# Recognition of a phosphatase–NAD+ kinase protein by a nanobody

The target is a Pseudidiomarina protein described as a DSP-PTPase phosphatase fused to an NAD+ kinase domain. The sequence used here may be just one domain of it.

Target sequence: MRFLSALSASFVALVLLSGCNQGEPSVNSIPVEVADVSNIHHPNTEHFTAGQPTEAQLATFAELGVTTVVNLRGEQEMADINEAQWTNNLGMRYYHLPVAGGDDLTRENVAEFHRIMSANEGEKTLLHCASSNRVGAMMALRAAWFQGASKQEALVKGQEYGMRSLAPMVEKLLSE

Starting binder, a 112-residue nanobody: EVQLVESGGGLVQAGGSLRLSCVASGINSNLRNAAWYRQPPGNERDWVATIAGSNIDYADSVKGRFTVSRDNAKNTLYLQMNSLEPEDTATYYCWDFSNLIWGQGTLVTVSS

Backbone model:
């Protein structure tokens, strides 16, 4: 009978972090087709975060397999932008949960955000506001308040999703 | 214990340059997830720039004038500030958000 002692060199592809920059990559690469979208981040295979996309950029996200758009911009910010119509015409699911600023980082809004995100788990999703800052804040608060993350884990997740100027406020909210 | 120490602040005339340093020490101090914030006199702390892994982002007010870099061997985060304006006057803070540690701040004063 045969013996396979010699085996199979399971090669493991070396993932070399070759530094043109000074940090390790912690996010997925951004597809070239959407690299020009304002403040774009790609924290994992399911999620993109960004600032306000154009109608043409939304069409490109749809071609990349995005099925769900979550918009956190306030009502006044969206007064001249018919994004619901754009996303409906592209066959994407659209959620508008207004978070106008830090005063809207409430338990009620984060609970609704958690419901939206949980209902669309497994779907490729674009989350956006004007710059991803509010998206990151909501992701941090969701992680801590509804998903059992530590304060440290929540703040890192928020930063990965684009939290920037809201980070000190979120840190304070997580310390109560 | 992780500690962050900022340095390089000072008085500079408008149009000038400064380079701020943030040196981290202690276990797990690598500044891979870190940011610069500033607090203008009498105002709240404003975001300046963030490095999260390989991702580097800047506030619109400093984009093109300020550059973040990291020296992993020295465990140091830098903020190169060029074309300084009086509105850049603030205490600048380094934040390591993986360790939840703020530095003590370094004062930058930009005179006309």

Numbering runs sequentially along each chain, without an antibody scheme. The target's site is largely helical: nonpolar L155, V156, A167 and P168 lie among polar K151, Q152, Q159, E160 and E171. Loops contribute H41, M163, R164 and S165.

The binder's CDR3 meets the helices, while its Y37, W47, T50 and D57 gather around target R164. All structures and outcomes here are computed, with nothing measured in a laboratory. Each round modifies the baseline, the best design so far.

## Round 1: N55->L + D57->E + S98->D

In the binder's CDR2, N55 has no steady contact, while D57 hydrogen-bonds to target H41 and forms a salt bridge with R164. In CDR3, the S98 backbone hydrogen-bonds to target Q152. The combination seems to hurt predicted binding badly. No reliable complex emerges, and the cause cannot be assigned to one change.

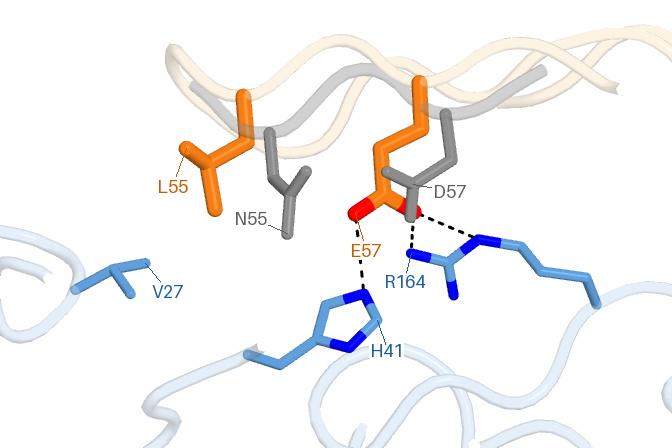
D57->E and N55->L with target V27, H41 and R164, showing old side chains in gray, new ones in orange and target residues in blue. These views use one predicted model apiece and draw its polar contacts as dashes; the discussion ignores those that don't recur across predictions.

## Round 2: L100->D

L100 in CDR3 rests against target K151, Q152 and L155. Compared with the baseline, L100->D produces tighter predicted binding and is kept.

The aspartate forms a salt bridge with target K151 and touches L155 and E171. The binder shifts, and its W102 leaves target P168. The new charge pair probably outweighs repulsion from nearby E171.

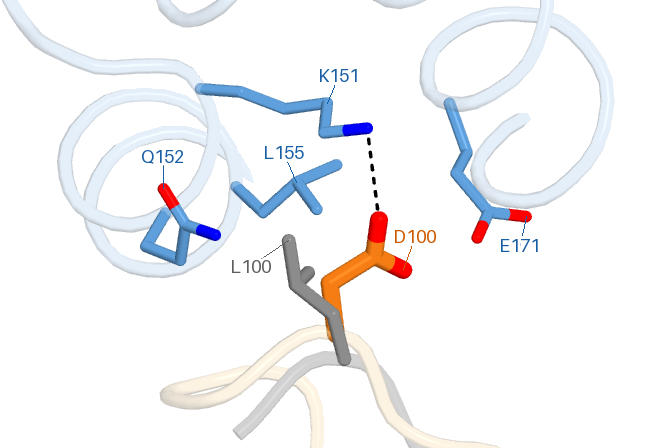
L100->D with target K151, Q152, L155 and E171.

## Round 3: F97->S

The ring of CDR3 residue F97 lies against target V156 and Q159. Introduced into the baseline, F97->S produces a large loss in predicted binding. The binder's placement becomes uncertain, plausibly because a small polar side chain cannot replace the ring's nonpolar surface.

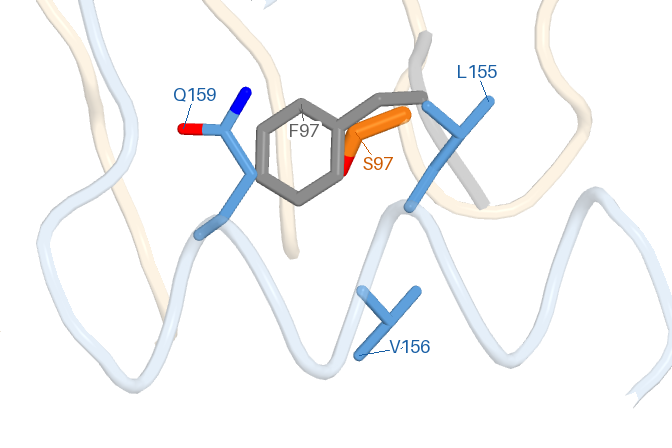
F97->S, laid onto the earlier pose, with target L155, V156 and Q159.

## Round 4: F97->T

Threonine now replaces the same ring on target V156 and Q159. The expectation is that F97->T weakens binding.

T97 touches target L155, V156 and Q159, hydrogen-bonding to the last. Binder Y37 and T50 gain contacts, while W95 loses target E171. The added contacts apparently cannot repay the loss of aromatic bulk.

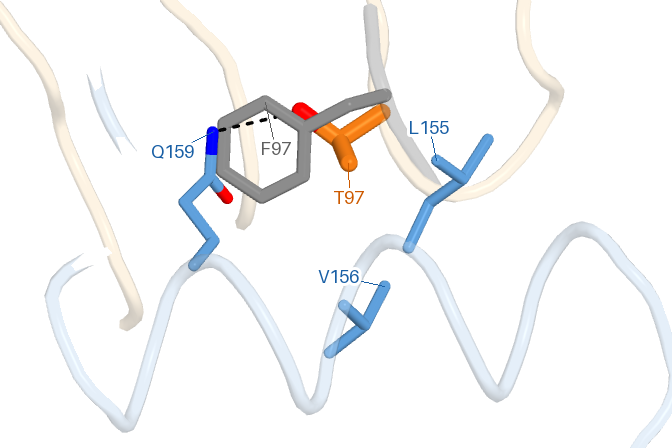
F97->T with target L155, V156 and Q159.

## Round 5: S54->G + N99->T

S54 in CDR2 has no steady partner, and N99 in CDR3 only grazes target Q152. The pair seems to help predicted binding and joins the baseline.

Neither position alters its contacts, although binder F97 now reaches target L155. The benefit may be indirect, and neither change can be credited alone.

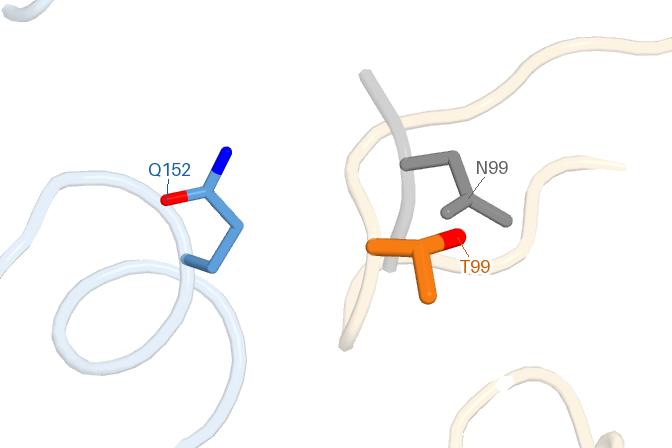
N99->T with target Q152.

## Round 6: S98->Y + D100->L

Binder S98 now brushes target Q152 and V156, while binder D100 pairs with K151. Against the baseline, these changes produce much looser predicted binding.

Y98 only skims target Q152. L100 touches target K151 and L155 without a salt bridge, and binder W95 and F97 both lose L155. Reversing round 2 probably explains part of the decline.

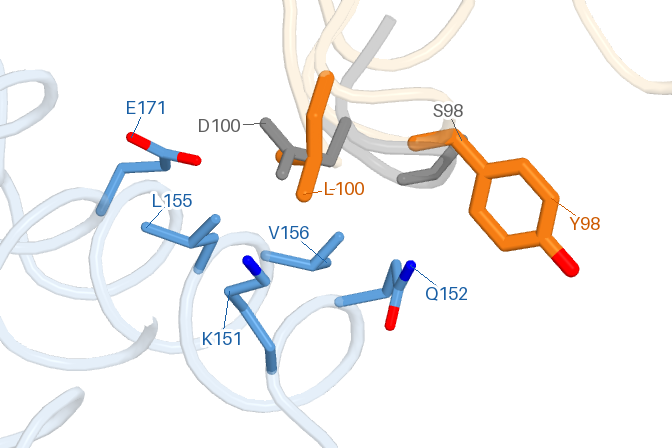
D100->L and S98->Y with target K151, Q152, L155, V156 and E171.

## Round 7: W95->Y + F97->I

In CDR3, W95 covers target L155, A167 and E171, and F97 covers L155, V156 and Q159. Replacing both produces a large loss in computed binding. No dependable arrangement is found, perhaps because the smaller side chains underfill the surface around L155.

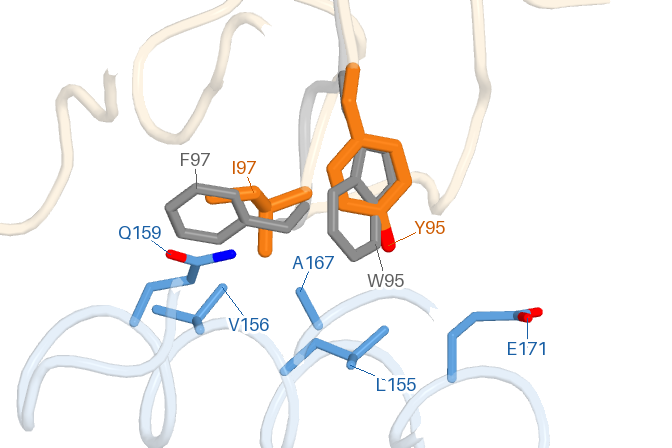
F97->I and W95->Y with target L155, V156, Q159, A167 and E171.

## Round 8: T50->S

T50 in CDR2 leans on target R164. The prediction is that T50->S leaves binding about the same, so the baseline stands. Serine keeps the contact, suggesting that threonine's methyl group is dispensable.

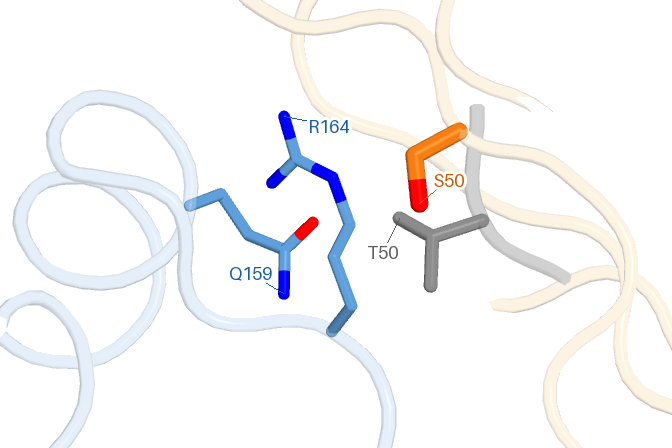
T50->S with target Q159 and R164.

## Round 9: D100->Y

Binder D100 pairs with target K151 beside L155 and E171. The D100->Y change seems to hurt modelled binding severely. No convincing complex remains, and both lost charge and added bulk are plausible causes.

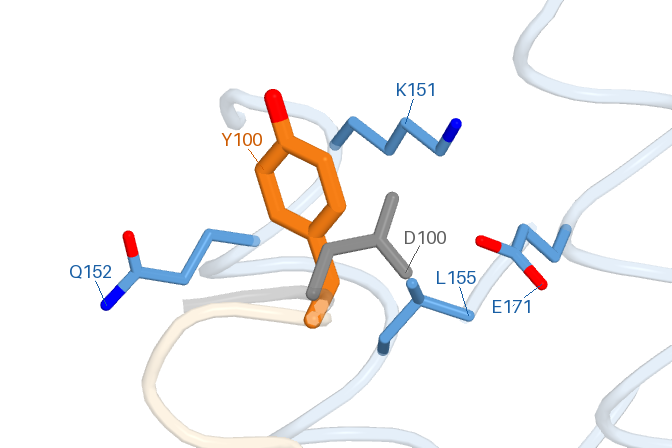
D100->Y with target K151, Q152, L155 and E171.

## Round 10: S98->T

Binder S98 lightly touches target Q152 and V156. Compared with the baseline, S98->T produces looser predicted binding. Threonine makes the same faint contacts, so these do not explain the result. Its branching may suit the loop's shape less well.

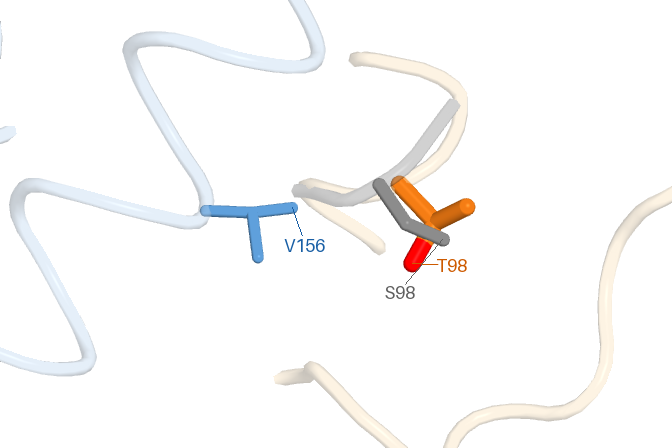
S98->T with target V156.

## Round 11: N33->V + F97->M + T99->D

N33 in CDR1 touches target V156. In CDR3, F97 covers target L155, V156 and Q159, and T99 grazes Q152. Together the changes produce a large loss in predicted binding. The binder has no clear placement; removal of the ring is a likely but unisolated cause.

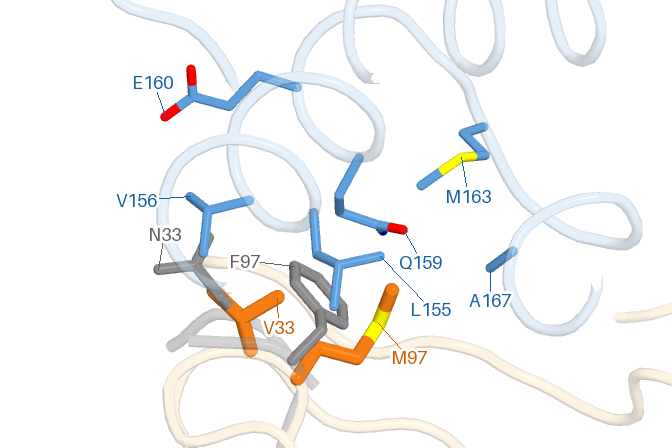
F97->M and N33->V with target L155, V156, Q159, E160, M163 and A167.

## Round 12: A52->G + D57->E + F97->K

Binder A52, in CDR2, and F97 both touch target Q159, while binder D57 holds H41 and R164. This set is expected to weaken binding greatly. No trustworthy complex results. Placing lysine's charge against nonpolar target L155 and V156 could contribute.

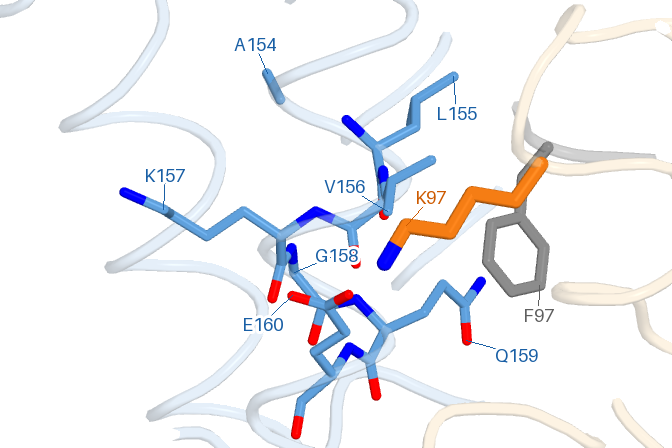
F97->K, laid onto the earlier pose, with target A154 through E160.

## Round 13: R32->K + T50->S + S98->G

R32 in CDR1 has no steady contact. Binder T50 meets target R164, and binder S98 brushes Q152 and V156. The combination seems to help predicted binding, and all three changes are kept.

K32 remains without a partner, S50 now only grazes target Q159, and G98 keeps its faint contacts. Elsewhere, the binder's I51 backbone gains a hydrogen bond to Q159, and W102 regains target P168. Glycine may let CDR3 settle, although its effect is not isolated.

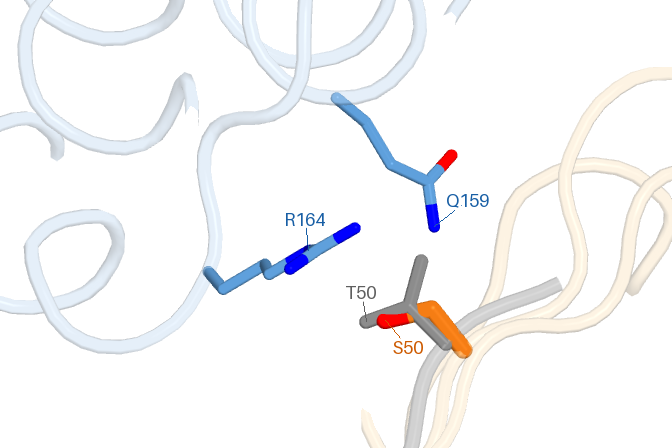
T50->S with target Q159 and R164.

## Round 14: A52->Y + D57->Y + D100->M

Binder A52 touches target Q159, while D57 and D100 pair with target R164 and K151. Relative to the baseline, the changes produce far looser predicted binding. The complex is unresolved, plausibly because both acidic partners disappear as bulky rings enter CDR2.

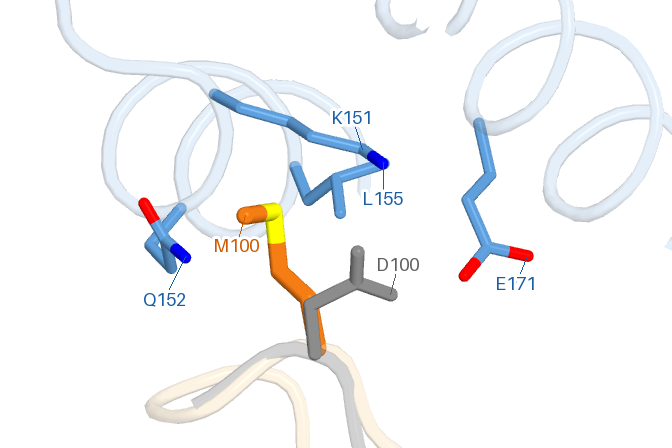
D100->M, laid onto the earlier pose, with target K151, Q152, L155 and E171.

## Round 15: F97->S + G98->D + D100->E

In CDR3, F97 now covers target L155, Q159 and A167, G98 skims Q152 and V156, and D100 pairs with K151. Introduced together, the changes produce a large loss in computed binding, with no reliable placement. F97->S already does this alone, so little can be concluded about the other two.

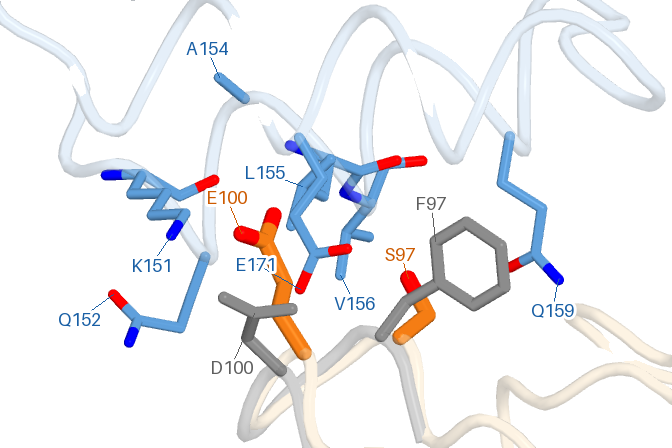
D100->E and F97->S, laid onto the earlier pose, with target residues including K151, L155, Q159 and E171.

## Round 16: D57->E + W95->V + F97->N

Binder D57 holds target H41 and R164, while W95 and F97 share target L155 and A167. The prediction is that these changes weaken binding sharply. No credible complex forms, probably in part because both rings are gone.

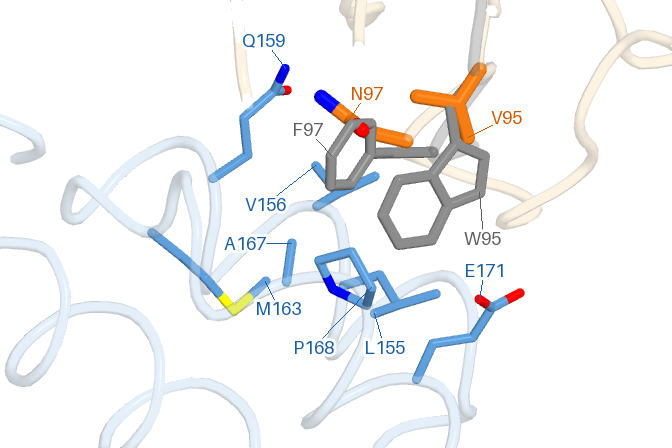
F97->N and W95->V, laid onto the earlier pose, with target residues including L155, Q159, A167 and P168.

## Round 17: K32->P + A52->S + D100->L

On the binder, K32 has no steady partner, A52 touches target Q159, and D100 pairs with target K151. The changes seem to hurt predicted binding greatly.

P32 stays free, S52 keeps Q159, and L100 rests on target K151, Q152 and L155. Binder W95 loses L155, and W102 loses its hydrogen bond to target E171. The missing salt bridge is again a suspect, though proline could also distort CDR1.

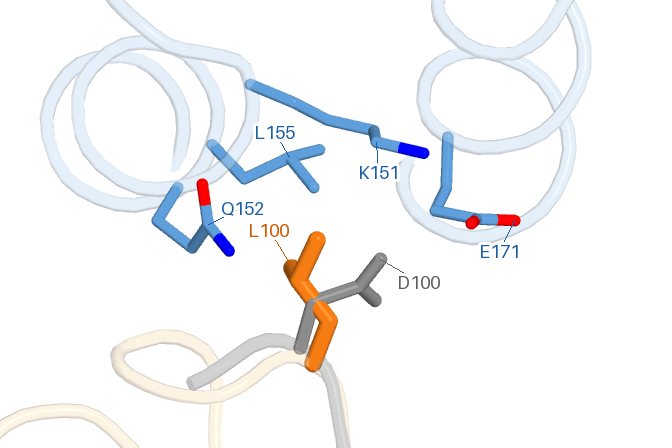
D100->L with target K151, Q152, L155 and E171.

## Round 18: N33->I + G98->Y + D100->G

Binder N33 touches target V156 and hydrogen-bonds to Q159. In CDR3, G98 skims target Q152 and V156, and D100 pairs with K151. Compared with the baseline, the set produces much looser predicted binding.

The binder shifts: I33 keeps V156, Y98 lies against Q152, and G100 scarcely reaches target E171. Hydrogen bonds vanish from the binder's A34 and I51 backbones to Q159, and from W102 to E171. These losses probably compound that of the salt bridge.

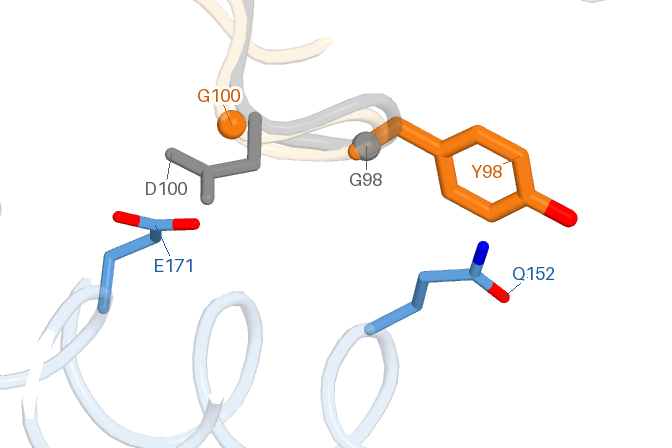
D100->G and G98->Y, with the old binder laid onto the new pose, beside target Q152 and E171.

## The resulting design

The best design is that of round 13, predicted to bind far better than the start. It carries R32->K + T50->S + S54->G + S98->G + N99->T + L100->D.

Final sequence: EVQLVESGGGLVQAGGSLRLSCVASGINSNLKNAAWYRQPPGNERDWVASIAGGNIDYADSVKGRFTVSRDNAKNTLYLQMNSLEPEDTATYYCWDFGTDIWGQGTLVTVSS

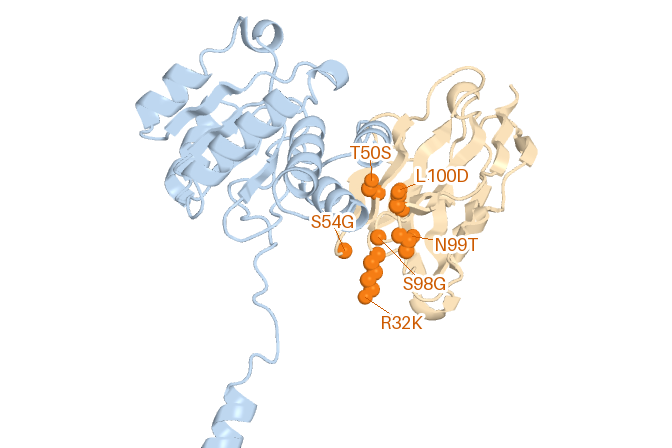
The final complex, with the target pale blue, the binder pale orange and side chains that differ from the start as orange spheres.

## What the target asks of a binder

The predictions favor an aromatic center flanked by two acids. Binder W95 and F97 cover the helical surface around target L155 and A167, while binder D100 and D57 pair with target K151 and R164. Single changes support F97 and D100 directly; the case for W95 and D57 rests on contacts and combined changes.

Around this center, binder N33 and the A34 and I51 backbones hydrogen-bond to target Q159. Framework residues Y37, W47 and W102, never varied, engage target R164, S165, P168 and E171.

Small residues appear to suit binder position 98, and position 50 accepts serine or threonine. The predictions argue against threonine at 98, leucine or tyrosine in place of the acid at 100, and trading the ring at 97 for a small polar side chain, even one that adds a hydrogen bond.